The target is a PIN domain-containing protein from a member of the Thermodesulfobacteriota, and the binder is a 115-residue nanobody; residues are numbered sequentially along each chain as shown. No binding experiment was performed: every structure and every effect described here is computed by a structure prediction model, not measured.

Target sequence: MSDSRVFVDTNIFLYAALEDDFQQGKRAGAVNLLKGITDKLVYVNTQVLHEFYSIMLRHGASDEAIHDRLNAIIGETKVSVITVKTVKRCWDIRMKYRYNYWDCLILASALEHDCGILYTEDLQNGQIIEKTLKIVNPFVS

Starting binder sequence, the initial template: EVQLVESGGGLVQAGESLRLSCAASGSLSGYQEIGWYRQPPGKQREGVAAIIGFVFFDYAESVKGRFAISKANAKNTVYLQMNSLRPEDTAVYYCKVERKGRDYWGQGTQVTVSS

Predicted starting complex, target first:
């Protein structure tokens, strides 16, 4: 199941959920990506859920609208819990790669579940992490 | 491959609420779109509400703030909560799912809103 396991970072869900991004063109790309991976094992972690809630609140979304979207994410994905083991792996990744800390925590979760792809805007498109995890930015031209 | 059965339609007065249900014969996971359409008398079928790509909730302008789509995966059921109903909401309501590029439709349930 390794090639069918994908991890989706918070910003992908935010671009799909936020009305205000039409002019950037990223909403359509995010929606198309999310439609295209519905047949895969889609992973997120609890950081993704927390970030989604917090950022949606800052953009004026009601709690009810946020709950609807988070419940859909929770119902359609495998939600990874961040444990102390996950945190310590994040530290190792931080020391090795020197990425932003929160990106390292996403990477730790994706590697912990043997994901083959991480969809994110924030890291180098096409990079392979730990010989197993490919970074894919769905927005590159 | 997916069979859909709508229920919950009926005759109601303007201003009342109604909840439609759509029971699926199989899992509602892994769909590209799931939603509700309606066909008013003598008119073309039109979109009402949809969930697309997990988090994109799309509503027809005429129903925003009044209707809410939801899904209960454990029950393989999609709901349409319809509040503040108006006579122009009178239609046959259809449940639809899109999976692997194929559309699956229910048989429809009649909603009639009298003034």
């Amino acid at each position: 199941m390794s090639d069918s396991r994908v991890f989706v970072d918070t910003n992908i869900f935010l671009y799909a959920a936020l009305e205000d991004d039409f002019q950037q063109g990223k909403r359509a790309g995010a929606v198309n990506l999310l439609k295209g991976i519905t047949d895969k094992l889609v992973y997120v972690n609890t950081q993704v859920l927390h970030e989604f809630y917090s950022i949606m609140l800052r953009h004026g979304a009601s709690d009810e609208a946020i709950h609807d979207r988070l419940n859909a994410i929770i119902g359609e994905t495998k939600v990874s819990v961040i444990t102390v083991k996950t945190v310590k792996r994040c530290w190792d990744i931080r020391m090795k790669y020197r990425y932003n800390y929160w990106d390292c925590l996403i990477l730790a979760s994706a590697l912990e579940h043997d994901c083959g792809i991480l969809y994110t805007e924030d890291l180098q498109n096409g990079q392979i992490i730990e010989k197993t995890l490919k970074i894919v930015n769905p927005f590159v031209s | 491959e997916v069979q859909l059965v709508e229920s919950g339609g009926g005759l109601v007065q303007a201003g009342e609420s109604l909840r439609l249900s759509c029971a699926a014969s199989g899992s509602l996971s892994g769909y590209q779109e799931i939603g509700w359409y309606r066909q008013p008398p003598g008119k073309q079928r039109e979109g009402v509400a949809a969930i697309i790509g997990f988090v994109f909730f799309d509503y027809a302008e005429s129903v925003k703030g009044r209707f809410a789509i939801s899904k209960a995966n454990a029950k393989n059921t999609v709901y349409l909560q319809m509040n503040s109903l108006r006579p122009e909401d009178t239609a046959v309501y259809y449940c639809k799912v899109e999976r692997k590029g194929r559309d699956y439709w229910g048989q429809g349930t009649q909603v009639t809103v009298s003034s």

Once F57Y is introduced, the predicted interaction between this binder and the target persists essentially unaltered. Phe57 lies in the second complementarity-determining region (CDR2) of the binder, where its ring rests against target Asp68 and Arg69. Tyr57 keeps the contact with Arg69 but loses the one with Asp68. A plausible reading is that the two aromatic rings are similar enough to serve equally well here. The template stays as it was.

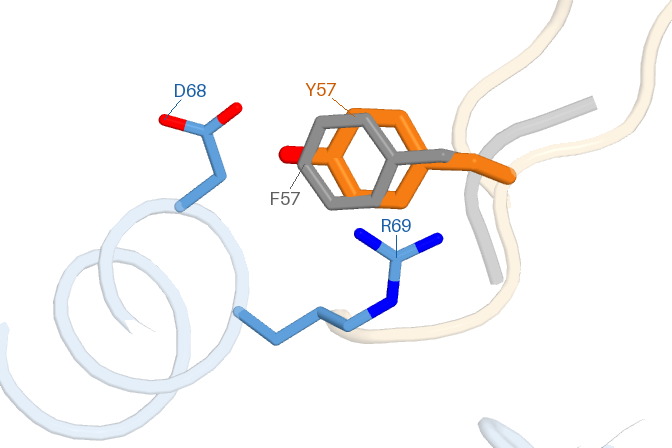
Close-up of F57Y beside target residues Asp68 and Arg69, with the old side chain in gray, the new one in orange and the target's residues in blue. Throughout, dashed lines are the polar contacts of just the one model drawn; the discussion ignores those that don't recur across predictions.

Predicted affinity after G53Y/V55W/E98V stands far below that of the running best. In the template, CDR2 residue Val55 nestles among target Phe13, Ala16, Ala17, Arg69 and Ile73, while Gly53 (CDR2) and Glu98 (CDR3) make only marginal contact with the target, Gly53 near Leu34 and Lys35 and Glu98 near Lys35. None of the three replacements is placed reliably by the model. Trp is much larger than Val and may not fit the space that Val55 fills, but the mutant does not separate the three mutations. The template is retained.

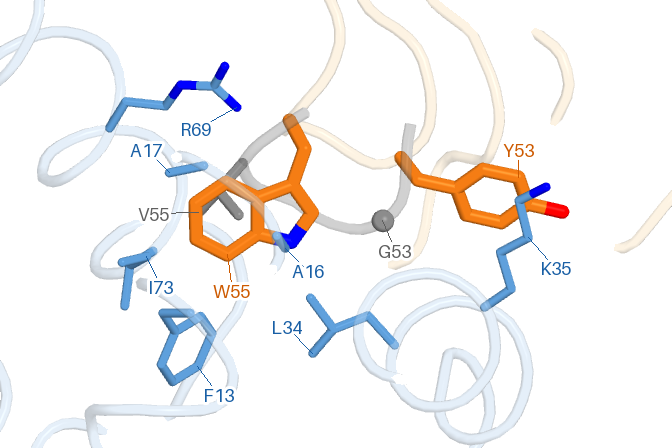
Close-up of V55W and G53Y near target residues Phe13, Ala16, Ala17, Leu34, Lys35, Arg69 and Ile73.

Our calculations indicate that F57G disfavors complex formation with the target. The mutation removes the whole CDR2 side chain that leans on target Asp68 and Arg69, and the model no longer gives position 57 a dependable placement. Since Tyr is tolerated at this position and Gly is not, the likely loss is that of the aromatic surface. The mutation is not carried forward.

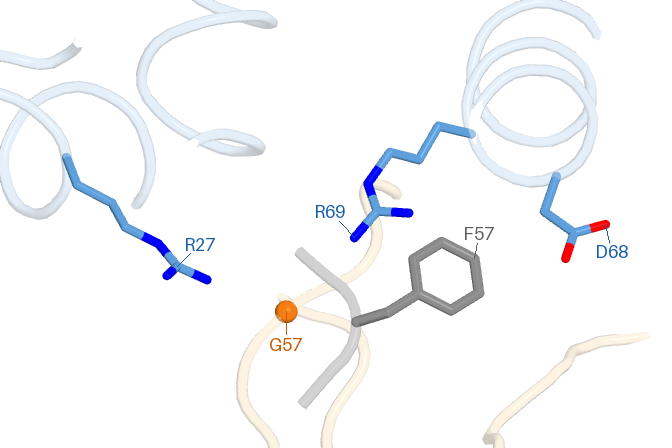
Close-up of F57G near target residues Arg27, Asp68 and Arg69.

Once V55D is introduced, the modelled interaction between this binder and the target weakens. Val55 of CDR2 contacts a mostly hydrophobic group on the target, Phe13, Ala16, Ala17 and Ile73, together with Arg69. The position of Asp55 is uncertain in the model, so its new contacts cannot be described. Arg69 could in principle attract the negative charge, but burying a carboxylate among nonpolar side chains probably costs more than that attraction returns. The template remains unchanged.

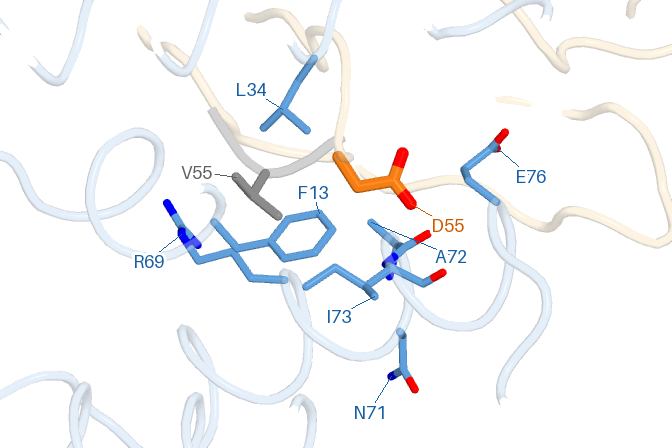
Close-up of V55D, laid onto the earlier design's pose, with target residues Phe13, Leu34, Arg69, Asn71, Ala72, Ile73 and Glu76.

Predicted affinity after Q32I stands far below that of the running best. Gln32, in CDR1, lies against target Lys35 in the template. Ile is of moderate size but has no polar group, and the model cannot place it with confidence. The drop suggests that a purely aliphatic side chain is a poor partner for the charged, solvent-seeking Lys35. Gln32 is kept.

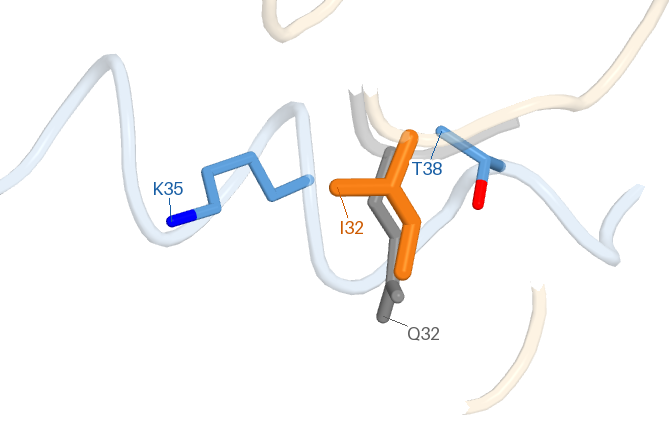
Close-up of Q32I near target residues Lys35 and Thr38.

Our calculations indicate that S29K/I52Y/F57W disfavors complex formation with the target. Before the change, Ser29 (CDR1) only grazes target Glu76, Ile52 (CDR2) sits on Lys35, and Phe57 (CDR2) covers Asp68 and Arg69. The new side chains are all larger, and none settles into a reliable position. Added bulk at two CDR2 positions may be hard to accommodate, yet the three mutations arrive together and the fault cannot be assigned. The template carries on without them.

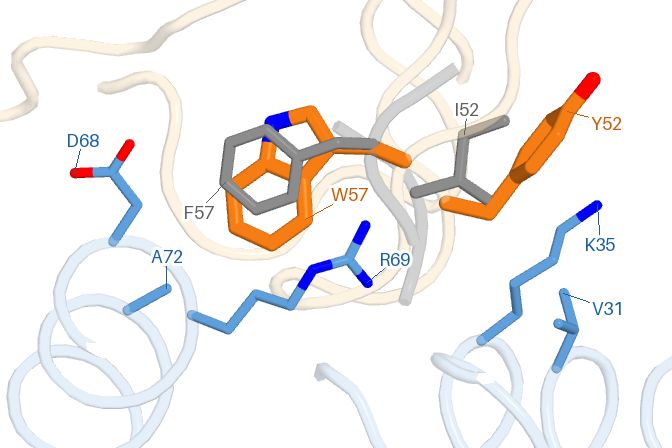
Close-up of F57W and I52Y near target residues Val31, Lys35, Asp68, Arg69 and Ala72.

Once Y31W/F56Y is introduced, the predicted interaction between this binder and the target strengthens. Tyr31, in CDR1, makes only slight contact with target Thr38, whereas Trp31 forms a hydrogen bond to Glu76 and also rests against it. Tyr56, in CDR2, keeps the contacts of Phe56 with Arg27 and Val31, and the neighboring Phe54 gains contact with Phe13. The new bond from Trp31 is the clearest candidate for the gain, though the two mutations are not tested apart. Both enter the new template.

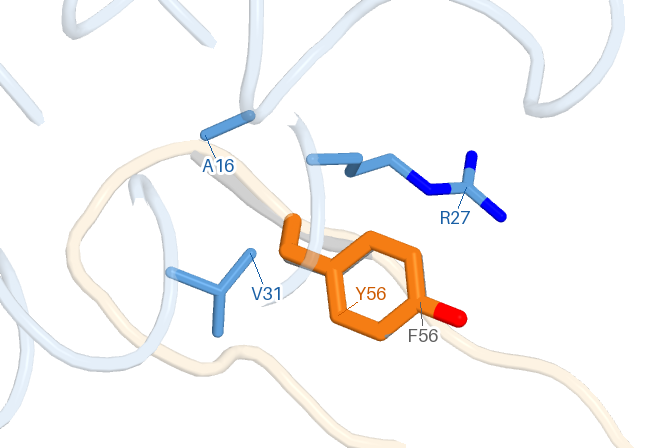
Close-up of F56Y near target residues Ala16, Arg27 and Val31.

Predicted affinity after Q32L/F54N stands far below that of the running best. Gln32 (CDR1) packs against target Lys35, and Phe54 (CDR2) covers Phe13, Leu34 and Glu76. The pair swaps a polar side chain for an aliphatic one and an aromatic side chain for a small polar one; neither replacement has a trustworthy position. Asn54 would offer far less nonpolar surface to Phe13 and Leu34, which may contribute, but the share of each mutation is unknown. Neither is kept.

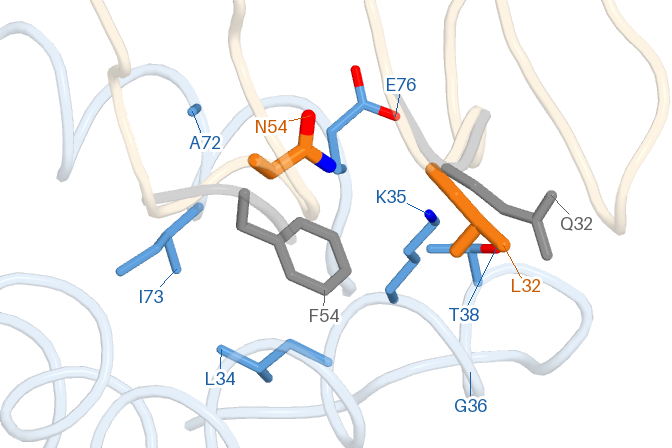
Close-up of F54N and Q32L, laid onto the earlier design's pose, with target residues Leu34, Lys35, Gly36, Thr38, Ala72, Ile73 and Glu76.

Our calculations indicate that E98D disfavors complex formation with the target. In the current template, Glu98 of CDR3 forms a salt bridge with target Lys35. Asp carries the same negative charge on a side chain one methylene shorter, and the model does not fix its position. Because the charge is conserved, the shorter reach is the likely reason for the loss. Glu98 stays.

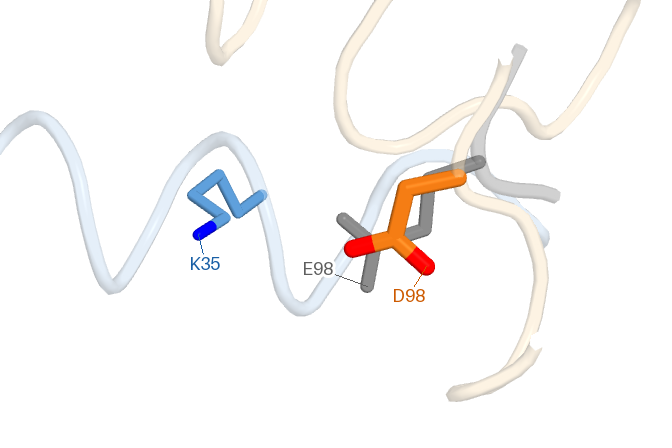
Close-up of E98D near target residue Lys35.

Once F57Y is introduced into the template that carries Trp31 and Tyr56, the modelled interaction between this binder and the target strengthens. As in the original background, the CDR2 ring keeps target Arg69 and gives up Asp68. Elsewhere, the backbone of Gly30 gains a hydrogen bond to Glu76, while framework residue Lys71 loses its salt bridge with the same Glu76. The same mutation is neutral in the starting design, so its benefit appears to depend on the surrounding residues; the contacts do not settle why. Tyr57 joins the template.

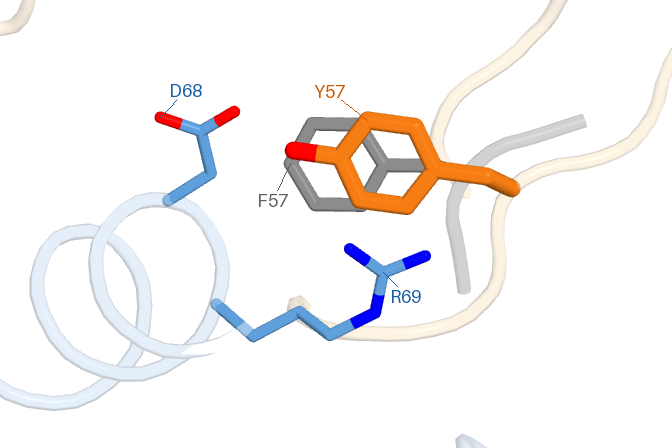
Close-up of F57Y in the later template, with target residues Asp68 and Arg69.

Predicted affinity after S29D/F54T/Y56A stands far below that of the running best. Ser29 (CDR1) lies at the edge of target Glu76, Phe54 (CDR2) covers Phe13, Leu34, Ala72, Ile73 and Glu76, and Tyr56 (CDR2) contacts Arg27 and Val31. All three new residues are left without a firm placement. The mutant trims two large aromatic side chains and puts a negative charge near acidic Glu76, any of which could hurt; their effects cannot be separated. The template is unchanged.

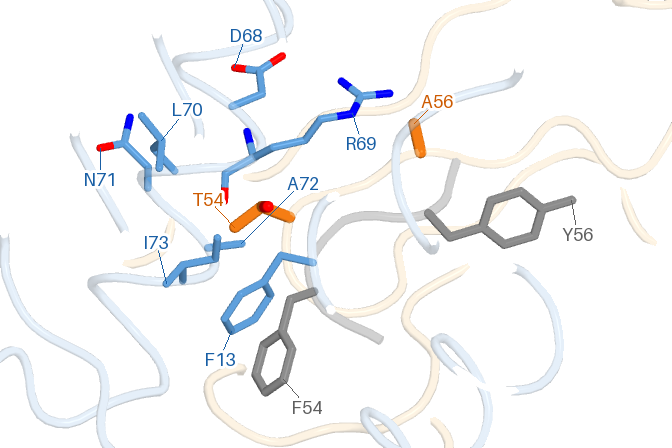
Close-up of F54T and Y56A, laid onto the earlier design's pose, with target residues Phe13, Asp68, Arg69, Leu70, Asn71, Ala72 and Ile73.

Our calculations indicate that L28R/G30H strongly disfavors complex formation with the target. Both residues are in CDR1. Leu28 merely brushes target Glu76, and Arg28 finds no lasting contact at all. Gly30 gives up its backbone hydrogen bond to Glu76, and His30 instead packs on Thr38 and Glu76. Lys71 regains its salt bridge with Glu76, but Trp31 loses both its hydrogen bond and its packing there, and Gln32 loses Thr38. The regained salt bridge evidently does not compensate for this rearrangement. Neither mutation is kept.

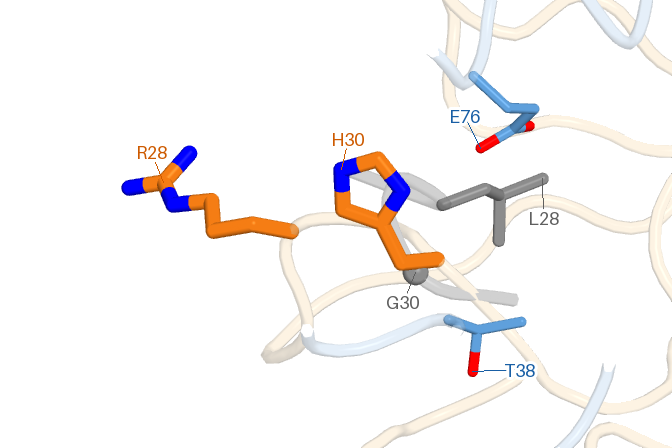
Close-up of G30H and L28R near target residues Thr38 and Glu76.

Once G30A/Y57H is introduced, the predicted interaction between this binder and the target weakens greatly. Gly30 in CDR1 supplies a backbone hydrogen bond to target Glu76, and Tyr57 in CDR2 packs on Arg69. Neither Ala30 nor His57 is positioned with confidence. Even a single added methyl group may disturb the tight backbone contact at position 30, but this mutant alone cannot divide the loss between its two mutations. The template stands.

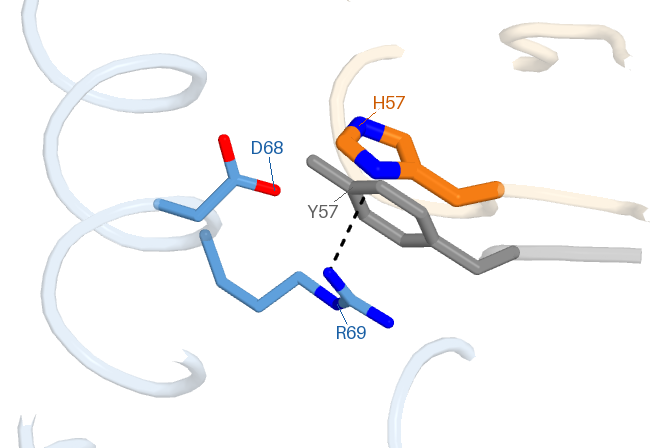
Close-up of Y57H, from the mutant that also carries G30A, near target residues Asp68 and Arg69.

Predicted affinity after Y57H alone stands below that of the running best. His57 still packs on target Arg69, so the local contact survives. The differences lie elsewhere: Trp31 loses its hydrogen bond and packing with Glu76, Val55 loses Phe13, and Lys71 regains its salt bridge with Glu76. His has a smaller, more polar ring than Tyr, which may make it a weaker anchor. The drop is milder than with G30A present, which suggests that G30A is harmful in its own right. Tyr57 remains.

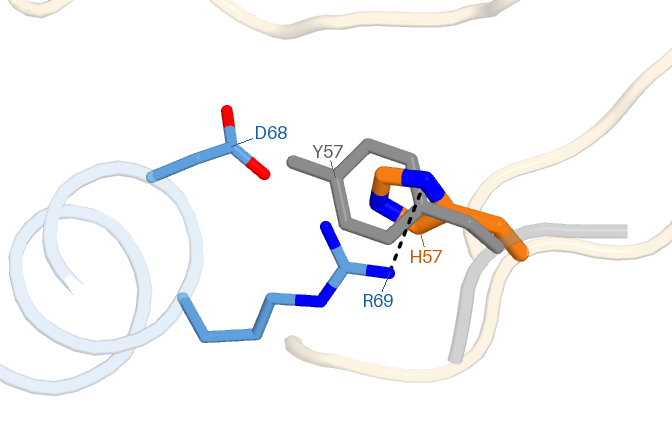
Close-up of Y57H as a single mutation near target residues Asp68 and Arg69.

Our calculations indicate that F54M favors complex formation with the target. Phe54 of CDR2 packs on target Phe13, Leu34, Ala72, Ile73 and Glu76; Met54 retains all of these except Ile73. The contact list therefore does not explain the gain. One possibility is that the flexible, still hydrophobic Met side chain adapts better to this surface than a rigid ring. Met54 becomes part of the template.

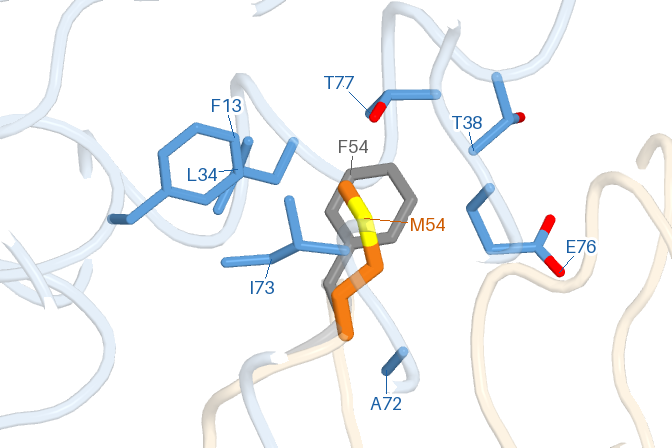
Close-up of F54M near target residues Phe13, Leu34, Thr38, Ala72, Ile73, Glu76 and Thr77.

Once K100G is introduced, the modelled interaction between this binder and the target persists nearly unaltered. Lys100 belongs to CDR3 but has no stable contact with the target, and neither does Gly100. Removing a side chain that does not take part in the interface would be expected to matter little. Lys100 is left in place.

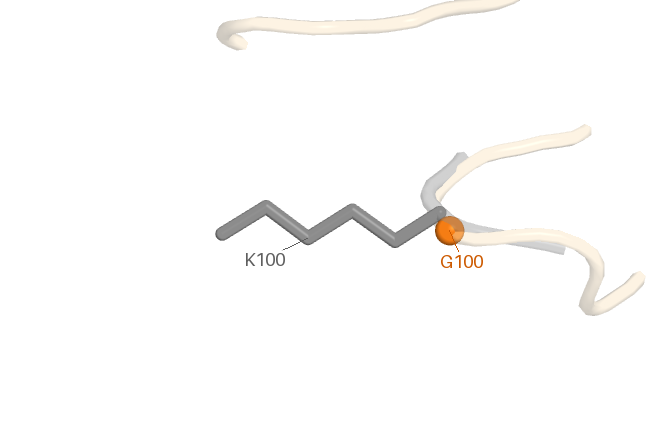
Close-up of K100G, with no target residue close enough to be drawn.

Predicted affinity after S29K/I34L/G101N stands above that of the running best. In CDR1, Ser29 scarcely meets target Glu76, whereas the side chain of Lys29 forms a hydrogen bond to the backbone of Gly75. Position 34 (CDR1) and position 101 (CDR3) have no steady target contact before or after, while framework residue Asn73 gains contact with target Asn71. The new Lys29 bond is the most visible reason for the gain, but the mutations are not isolated. All three enter the template.

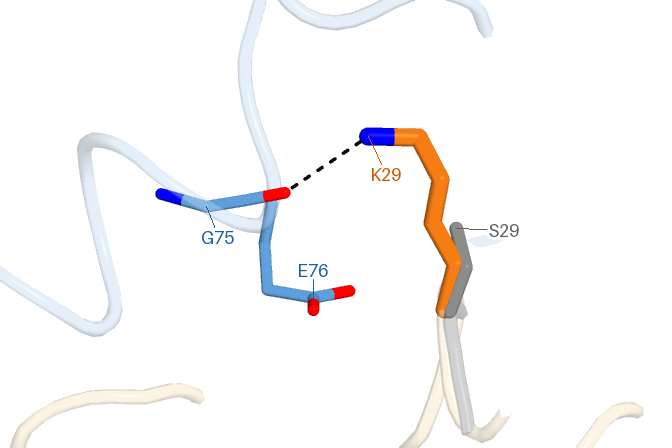
Close-up of S29K near target residues Gly75 and Glu76.

Our calculations indicate that Q32W strongly disfavors complex formation with the target. In this template the side chain of Gln32 hydrogen-bonds to the backbone of target Lys35 and packs on Lys35 and Thr38. Trp32 preserves all of this and adds a hydrogen bond to Thr38. However, Met54 loses Ala72, Asn73 loses Asn71, and Glu98 loses its salt bridge with Lys35. The bulk of Trp may displace these neighbors, although the contacts alone hardly account for so large a drop. Gln32 is retained.

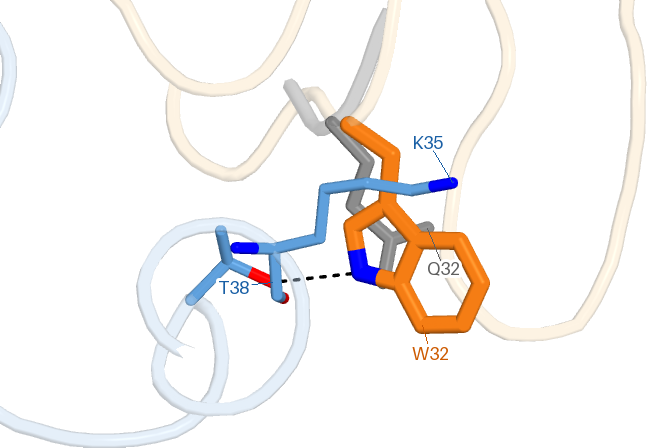
Close-up of Q32W near target residues Lys35 and Thr38.

The best design is therefore the template carrying S29K/Y31W/I34L/F54M/F56Y/F57Y/G101N, which is predicted to bind far better than the starting nanobody. Its sequence: EVQLVESGGGLVQAGESLRLSCAASGSLKGWQELGWYRQPPGKQREGVAAIIGMVYYDYAESVKGRFAISKANAKNTVYLQMNSLRPEDTAVYYCKVERKNRDYWGQGTQVTVSS

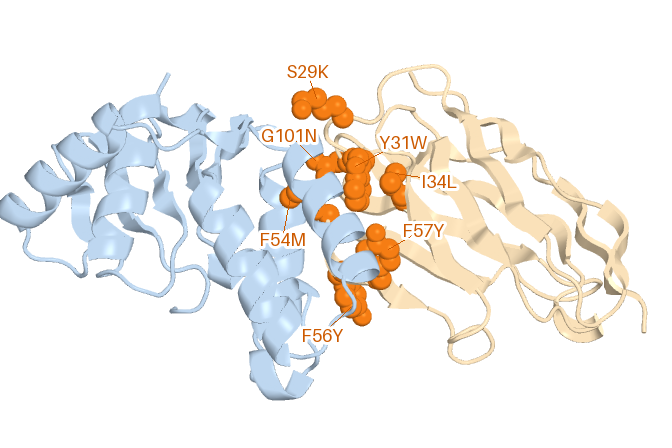
The whole final complex, with the target in pale blue, the binder in pale orange and the side chains that differ from the start as orange spheres.

Taken together, the predictions favor a binder whose CDR2 covers the target's nonpolar patch and whose CDR1 and CDR3 satisfy the polar residues around it. Position 55 calls for a compact hydrophobic residue such as Val among Phe13, Ala16, Ala17 and Ile73; Asp is unfavorable, and Trp is suspect. Position 54 suits a sizeable hydrophobic side chain, with Met preferred to Phe; Asn and Thr appear only in failing combinations. Position 57 wants an aromatic ring against Arg69, best supplied by Tyr in the improved background, while Gly and His are disfavored. Tyr56 accompanies a gain and sits well on Arg27 and Val31.

Around this patch, Gln32 should stay: Ile and Trp are each strongly disfavored, so neither lost polarity nor added bulk seems welcome beside Lys35. Glu98 is preferred to the shorter Asp for pairing with Lys35. Gly30 is best left alone, since its backbone meets Glu76 and both mutants that replace it fare much worse, albeit with other changes present. Trp31 and Lys29 offer promising hydrogen bonds to Glu76 and to the backbone of Gly75, with the caution that each arrived alongside other mutations. Position 100 lies outside the contacts and has little predicted influence.